# Designing a minibinder against the glycine cleavage system H protein

A lysine on an exposed loop distinguishes our target, a fungal glycine cleavage system H protein, whose family carries a lipoyl cofactor on this residue.

Target sequence: MSSSALGRLVPTFSRYSVKQVASLRSSINSHSCQWQQPRRAFSARSALLVKKYTEDHEWIELDSDGKTGTIGITAYAAKALGDVVYVELPEIGMDVAKGDTIGAVESVKSASDIMTPVSGKISDHNKLLEEKPGTINKSPESEGWLAKIEVTDLNELDALMSKEDYDNFEKE

Starting binder: MTEPEMVKELYAAVAKEGQAILREIKKMIRASKDPEELRRLQRLYSEQREIMARAREIIAAIYEIAEEREARRKGQ

Predicted starting complex, target first:
Amino acid sequence: MSSSALGRLVPTFSRYSVKQVASLRSSINSHSCQWQQPRRAFSARSALLVKKYTEDHEWIELDSDGKTGTIGITAYAAKALGDVVYVELPEIGMDVAKGDTIGAVESVKSASDIMTPVSGKISDHNKLLEEKPGTINKSPESEGWLAKIEVTDLNELDALMSKEDYDNFEKE
Amino acid sequence: MTEPEMVKELYAAVAKEGQAILREIKKMIRASKDPEELRRLQRLYSEQREIMARAREIIAAIYEIAEEREARRKGQ
Repeated sequence: MSSSALGRLVPTFSRYSVKQVASLRSSINSHSCQWQQPRRAFSARSALLVKKYTEDHEWIELDSDGKTGTIGITAYAAKALGDVVYVELPEIGMDVAKGDTIGAVESVKSASDIMTPVSGKISDHNKLLEEKPGTINKSPESEGWLAKIEVTDLNELDALMSKEDYDNFEKE
Repeated sequence: MTEPEMVKELYAAVAKEGQAILREIKKMIRASKDPEELRRLQRLYSEQREIMARAREIIAAIYEIAEEREARRKGQ
């Protein structure tokens, strides 16, 4: 059971989010990946150029170099948030652990923390979102990407959901 | 620019400043080595997030009113 704010946004998008309080406590020091998934050799290769997903409604797609991942939020999350008006972009150069809060997405209806799906070093962020945050609503899984991370533990990708698993998860 | 659009821009500025405050508190939390100071900073962080949530609630209500006013204007 994830403490993702996006799973609780629907009832009161324009008001309080229970996750925001929990995010403070979790955003400082935690990494959520304590269980090891099966360690199959194919997972790093199968993750190339294929999106993987979290229960917190983030996606990550490993670049062709096998080392850099691109991070964003899902179309489901973007729709649940409504019109995005501000994005707190991740700090370039920051070393982060899986599950750390690296940024935030704000709309008139709601706000959600962005948690990194994997451990690594933030190498880039999407400056377009500083001037055009609505790009997240239009293209959440492409042009609306949030950050790039140099992945330090490729095995963490094994624990993430495939698109199929995520689609089943969000249907509740 | 329509009134709902102006309200959205107002909230964007509010959100930006609120996040800047959170960012500074988080930096202080990461640097803190004093348990009592850390507890104070964590409380302030939580309080700031509550302030931001309350502001969002107010802006959302204003936005709803702005949307209703715009709809009436277009119907004329």

That lysine, Lys109, shares its loop with Val108, near strands bearing Val85, Tyr86 and the acidic Glu88, Glu106 and Asp113. The 76-residue binder faces this site with two helices. All structures and effects on binding here come from computation, not experiment.

Each round modifies the best design so far. Substitutions always belong to the binder.

## Round 1: p.Lys26Glu

With p.Lys26Glu, computed binding goes down, so the starting design stays. Lys26, on helix 1, only grazes target Thr101, and glutamate finds no lasting partner. The binder repositions, perhaps because added negative charge suits this acidic site poorly.

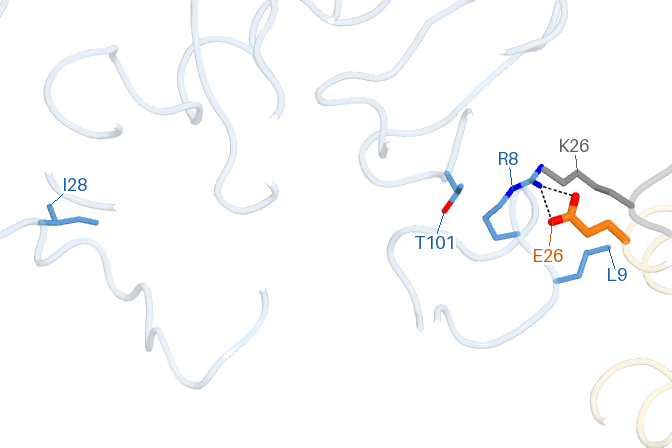
p.Lys26Glu near target Thr101, with the old side chain gray, the new one orange and target residues blue. Here and below, any dashes link polar atoms that lie close in one sampled model; the text follows the consensus of the predictions, so the two can differ.

## Round 2: p.Arg56Asp

The p.Arg56Asp variant ranks far lower and is dropped. Arg56, on helix 2, forms a salt bridge with target Glu106 and lies against Val108, Lys109 and Ser110. The variant cannot be placed reliably, plausibly because aspartate is too short for that packing and repels Glu106.

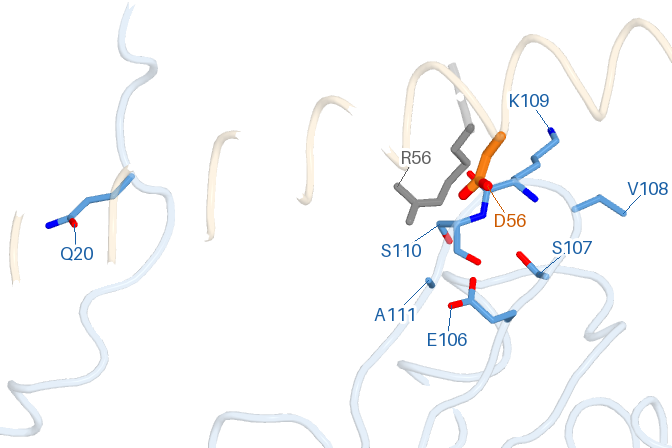
p.Arg56Asp with target Glu106, Val108, Lys109 and Ser110.

## Round 3: p.Ala12Val

The modelled interface deteriorates with p.Ala12Val, and alanine stays. Either side chain rests on target Val85, but with valine the binder moves and its Lys8 stops packing against target Asp83. The branched side chain may crowd helix 1 out of position.

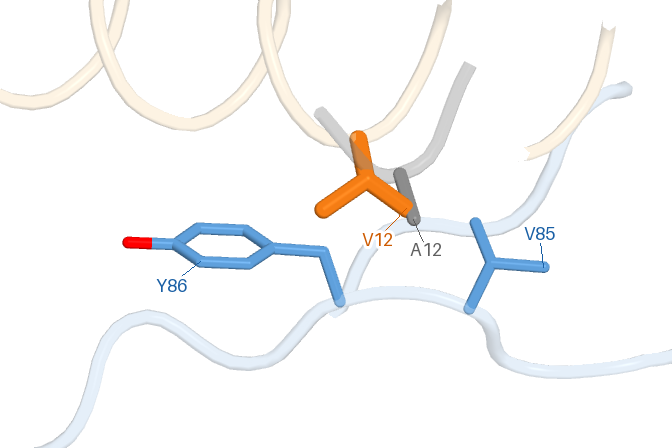
p.Ala12Val beside target Val85 and Tyr86.

## Round 4: p.Tyr11Asp, p.Tyr45Phe and p.Glu57Gln

Together, p.Tyr11Asp, p.Tyr45Phe and p.Glu57Gln send computed binding sharply down and are discarded. No dependable binding arrangement emerges. Of the original residues, only Tyr11 on helix 1 engages the target, covering Val85, Ser107 and Val108 and hydrogen-bonding to Glu106. An acid in that largely nonpolar setting is the likeliest cause, though it is not tested alone.

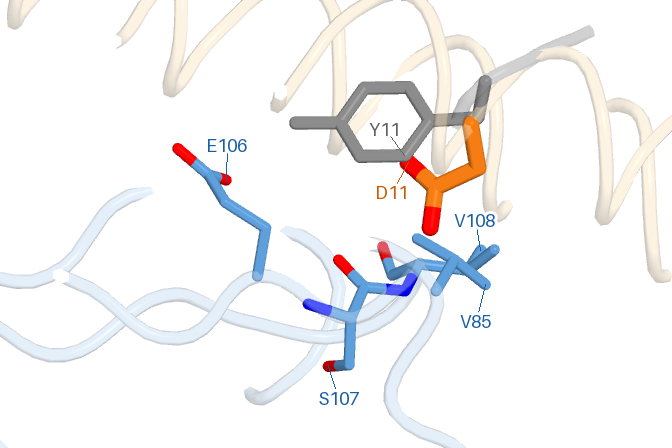
p.Tyr11Asp, overlaid on the earlier pose, with target Val85, Glu106, Ser107 and Val108.

## Round 5: p.Glu57Ala

The p.Glu57Ala variant ranks higher and becomes the best design so far. Neither residue at this helix 2 position holds a target contact, so contacts do not explain the gain. The binder shifts, and alanine's helix preference or the removal of an acid may contribute.

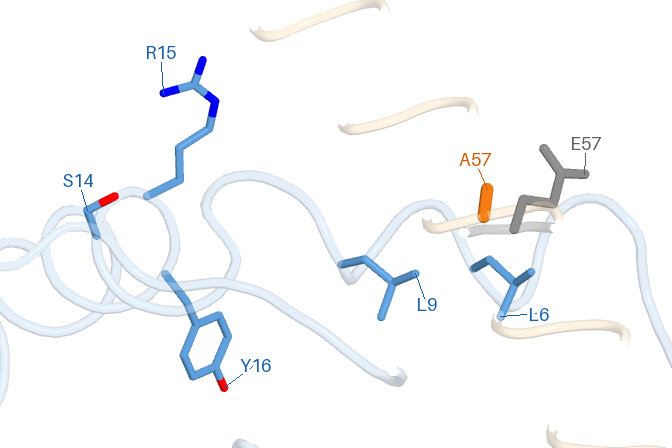
p.Glu57Ala with target Leu9, Arg15 and Tyr16.

## Round 6: p.Gln19Trp and p.Glu64Asp

The modelled interface improves with p.Gln19Trp and p.Glu64Asp, and both are carried forward. On helix 1, Gln19 touches target Tyr86 and Glu88 and hydrogen-bonds to Glu106. Tryptophan preserves all this and reaches Ala104, while binder Tyr11 gains packing against Glu106.

A broad ring with an NH donor seems well suited to this mixed surface. Position 64 stays clear of the target, but its share cannot be separated.

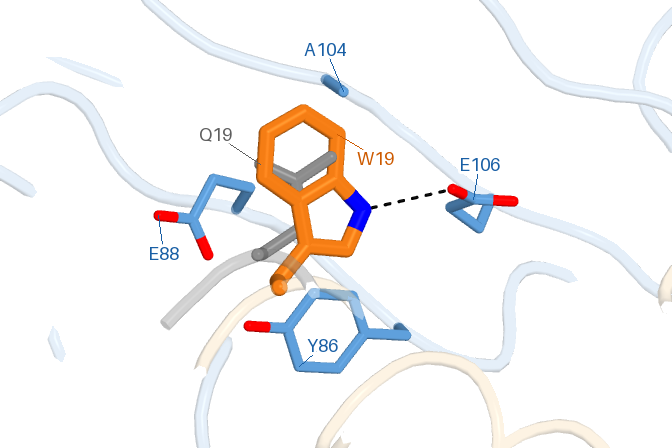
p.Gln19Trp with target Tyr86, Glu88, Ala104 and Glu106.

## Round 7: p.Lys8Arg, p.Arg23Glu and p.Arg56Lys

Combining p.Lys8Arg, p.Arg23Glu and p.Arg56Lys gives a far lower rank, and none is kept. The original residues pair with target Asp83, Glu88 and Glu106, respectively, whereas the variant's placement is uncertain. Only the substitution at position 23, on helix 1, reverses a charge, making repulsion from Glu88 the leading suspect.

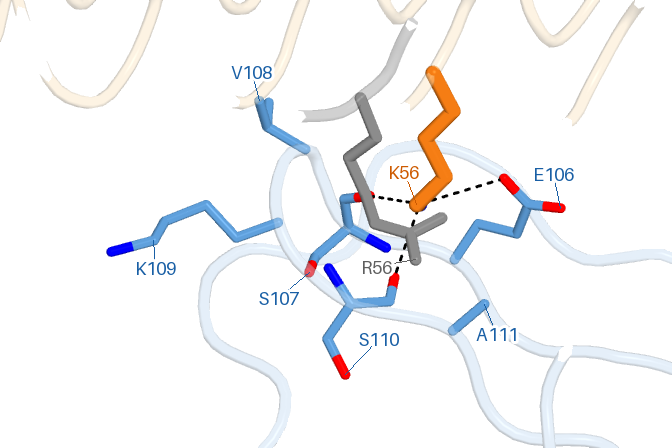
p.Arg56Lys with target Glu106, Val108, Ser110 and Ala111.

## Round 8: p.Tyr11Val and p.Arg49Lys

Computed binding holds about level with p.Tyr11Val and p.Arg49Lys, which are not adopted. Valine retains target Val85 and Val108 but gives up Ser107 and Glu106. Lys49, on helix 2, maintains the salt bridge to target Asp113. As the binder resettles, its Arg56 and Ala60 meet target Lys109, while its Lys8 and Ala60 leave Val108. Nonpolar packing may matter more at position 11 than the hydrogen bond.

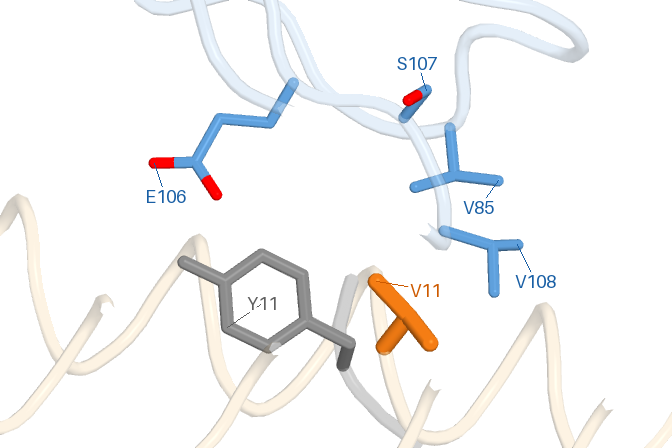
p.Tyr11Val with target Val85, Glu106, Ser107 and Val108.

## Round 9: p.Lys8Met and p.Arg23Met

The pair p.Lys8Met and p.Arg23Met makes the modelled interface deteriorate greatly and is rejected. Met8 still touches target Asp83 and Val85 but loses Val108, and Met23 lies against Glu88. Both salt bridges disappear, which probably leaves those acids covered without polar partners.

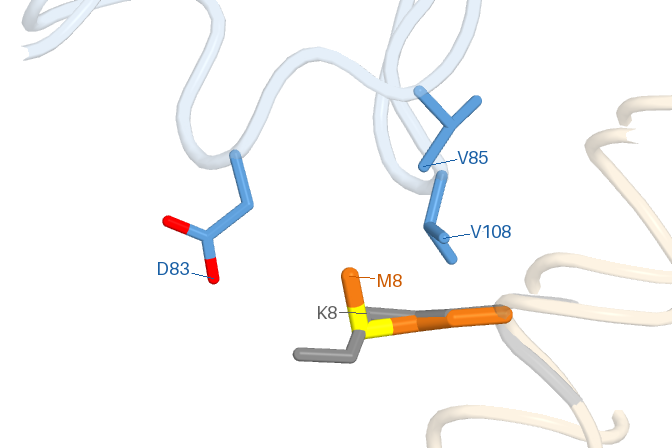
p.Lys8Met, with the old binder overlaid on the new pose, beside target Asp83, Val85 and Val108.

## Round 10: p.Arg23Asp, p.Tyr45Phe and p.Glu50Asp

Computed binding goes down steeply with p.Arg23Asp, p.Tyr45Phe and p.Glu50Asp, so the best design so far stands. Asp23 puts a negative charge close to target Glu88, where arginine made a salt bridge. On helix 2, position 45 remains unengaged and Asp50 merely brushes target Leu9. Repulsion is the probable explanation, consistent with round 7.

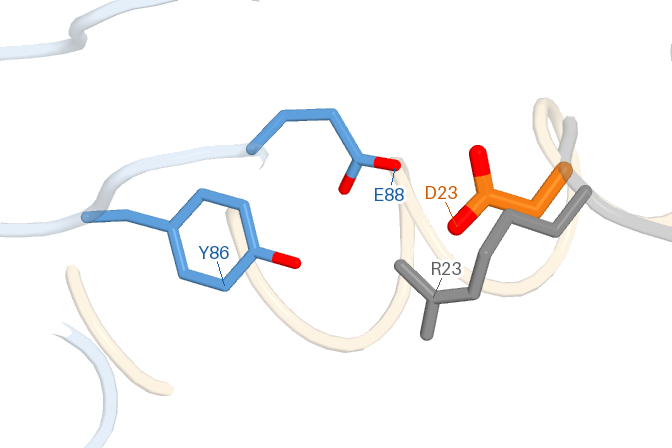
p.Arg23Asp near target Tyr86 and Glu88.

## Round 11: p.Lys8Gln, p.Gln42Pro and p.Ala60Ser

With p.Lys8Gln, p.Gln42Pro and p.Ala60Ser, computed binding goes up, and all three join the best design so far. Gln8 trades the salt bridge to target Asp83 for a hydrogen bond and still meets Val85 and Val108. On helix 2, Ser60 touches Val108 as alanine did, and position 42 remains out of contact. No substitution can be credited alone, but position 8 apparently needs no charge.

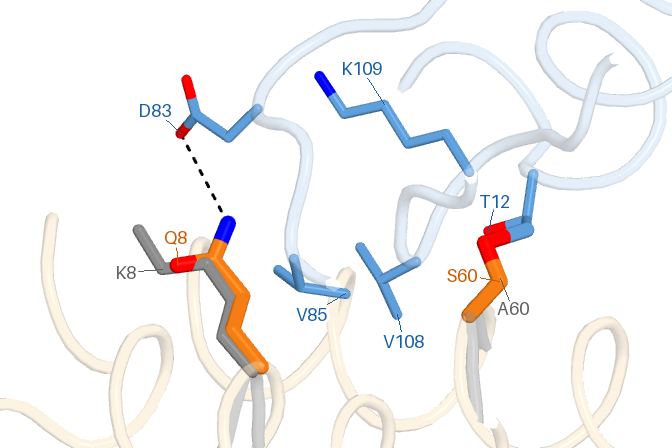
p.Lys8Gln and p.Ala60Ser, with the old binder overlaid on the new pose, near target Asp83, Val85 and Val108.

## Round 12: p.Ala12Val

In this newer background, p.Ala12Val ranks lower and is set aside. Contact with target Val85 persists, but the binder shifts and its Arg56 loses the salt bridge to target Glu106. As in round 3, extra bulk here seems to disturb contacts elsewhere.

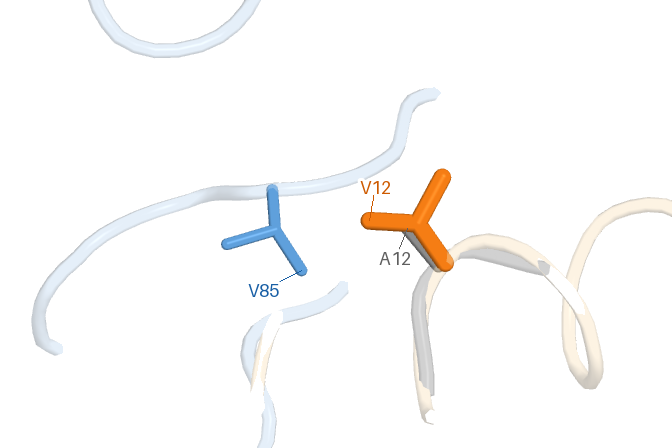
p.Ala12Val, with the old binder overlaid on the new pose, beside target Val85.

## Round 13: p.Ile65Leu and p.Glu68Ile

The rank is essentially unchanged by p.Ile65Leu and p.Glu68Ile, and neither is retained. Both sit late in helix 2, without stable target contacts before or after, which fits the neutral result.

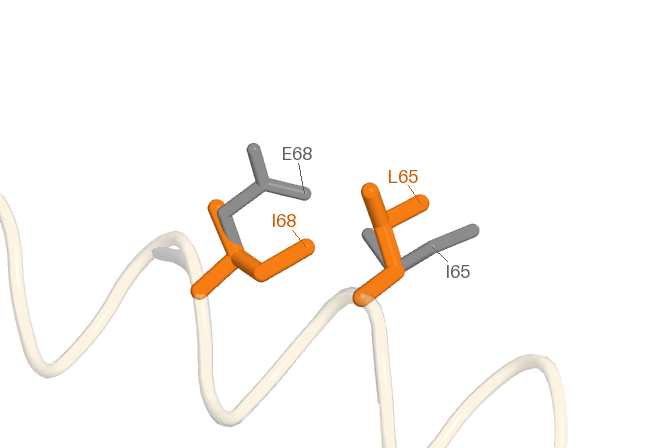
p.Ile65Leu and p.Glu68Ile, with the old binder overlaid on the new pose and no target residue near enough to draw.

## Round 14: p.Lys16Met, p.Met52Asn and p.Gly75Phe

The modelled interface is about as good with p.Lys16Met, p.Met52Asn and p.Gly75Phe, and the design stays as it is. Met16, on helix 1, leans on target Tyr86 as lysine did, suggesting that chain packing matters more here than charge. On helix 2, Asn52 gives up a marginal contact with target Glu106, and position 75 remains unengaged.

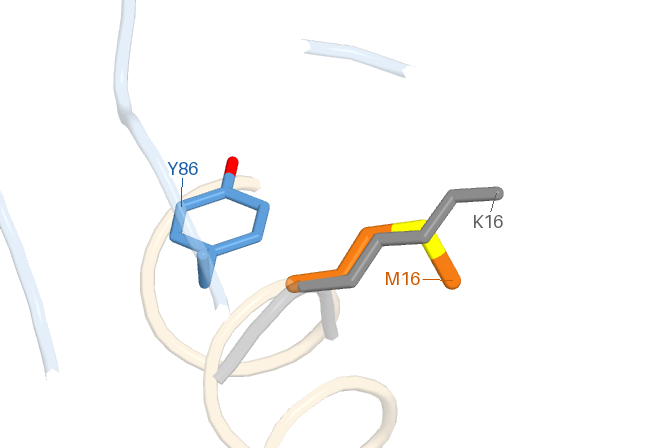
p.Lys16Met against target Tyr86.

## Round 15: p.Tyr11Pro and p.Tyr63Arg

A variant carrying p.Tyr11Pro and p.Tyr63Arg ranks much lower and is abandoned. Pro11 retains only target Val85, while Arg63, on helix 2, keeps Val108 but loses Lys109. Binder Gln8 lets go of target Asp83 and Val85, although binder Ala15 and Arg56 gain packing. Since valine is tolerated at position 11, proline may be distorting helix 1, and arginine near Lys109 could add repulsion.

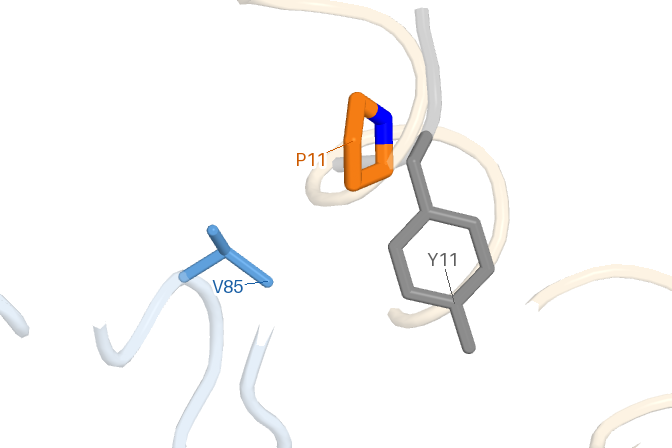
p.Tyr11Pro, with the old binder overlaid on the new pose, beside target Val85.

## Round 16: p.Trp19His, p.Arg56Lys and p.Asp64Glu

Computed binding goes down with p.Trp19His, p.Arg56Lys and p.Asp64Glu, so they are left out. His19 keeps the hydrogen bond to target Glu106 but misses Ala104. Lys56 keeps the salt bridge but leaves target Val108 and Ser110, and position 64 still has no partner.

Binder Tyr11 and Ser60 gain hydrogen bonds to the target backbone, while Gln8 loses its bond to Asp83. Reduced packing plausibly contributes, though no cause is isolated.

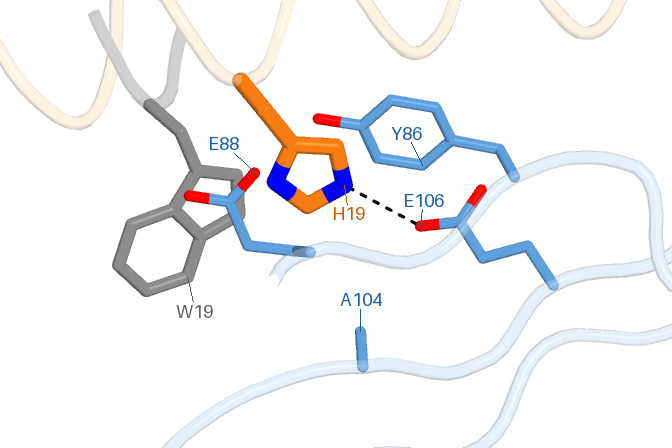
p.Trp19His with target Tyr86, Glu88, Ala104 and Glu106.

## The resulting design

The best overall is the round 11 design, carrying p.Lys8Gln, p.Gln19Trp, p.Gln42Pro, p.Glu57Ala, p.Ala60Ser and p.Glu64Asp. It ranks far higher than the start, with a confidently predicted interface.

Final binder: MTEPEMVQELYAAVAKEGWAILREIKKMIRASKDPEELRRLPRLYSEQREIMARARAIISAIYDIAEEREARRKGQ

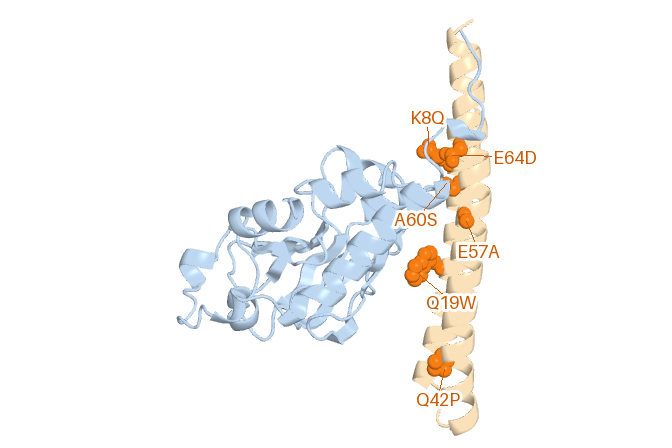
The whole final complex, with the target pale blue, the binder pale orange and side chains that differ from the start as orange spheres.

## What this target wants

The predictions favor partners for the target's acids: binder Arg23 for Glu88, Arg56 for Glu106, and arginine or lysine at position 49 for Asp113. Binder Arg30 also pairs with target Glu91, though it is never varied. For target Asp83, a neutral hydrogen-bond donor such as binder Gln8 appears sufficient.

They also favor close packing, with binder Trp19 across target Tyr86 and Ala104, tyrosine or valine at position 11 against Val85 and Val108, and a small alanine at position 12. Binder Lys16 or methionine can rest on target Tyr86, while binder Arg56, Ser60 and Tyr63 gather around Val108.

The models argue against acids at binder positions 11, 23, 26 and 56, added bulk at 12, proline at 11, and methionines at both 8 and 23. The warnings for positions 12, 26 and 56 rest on single substitutions, while the others are inferred from combinations.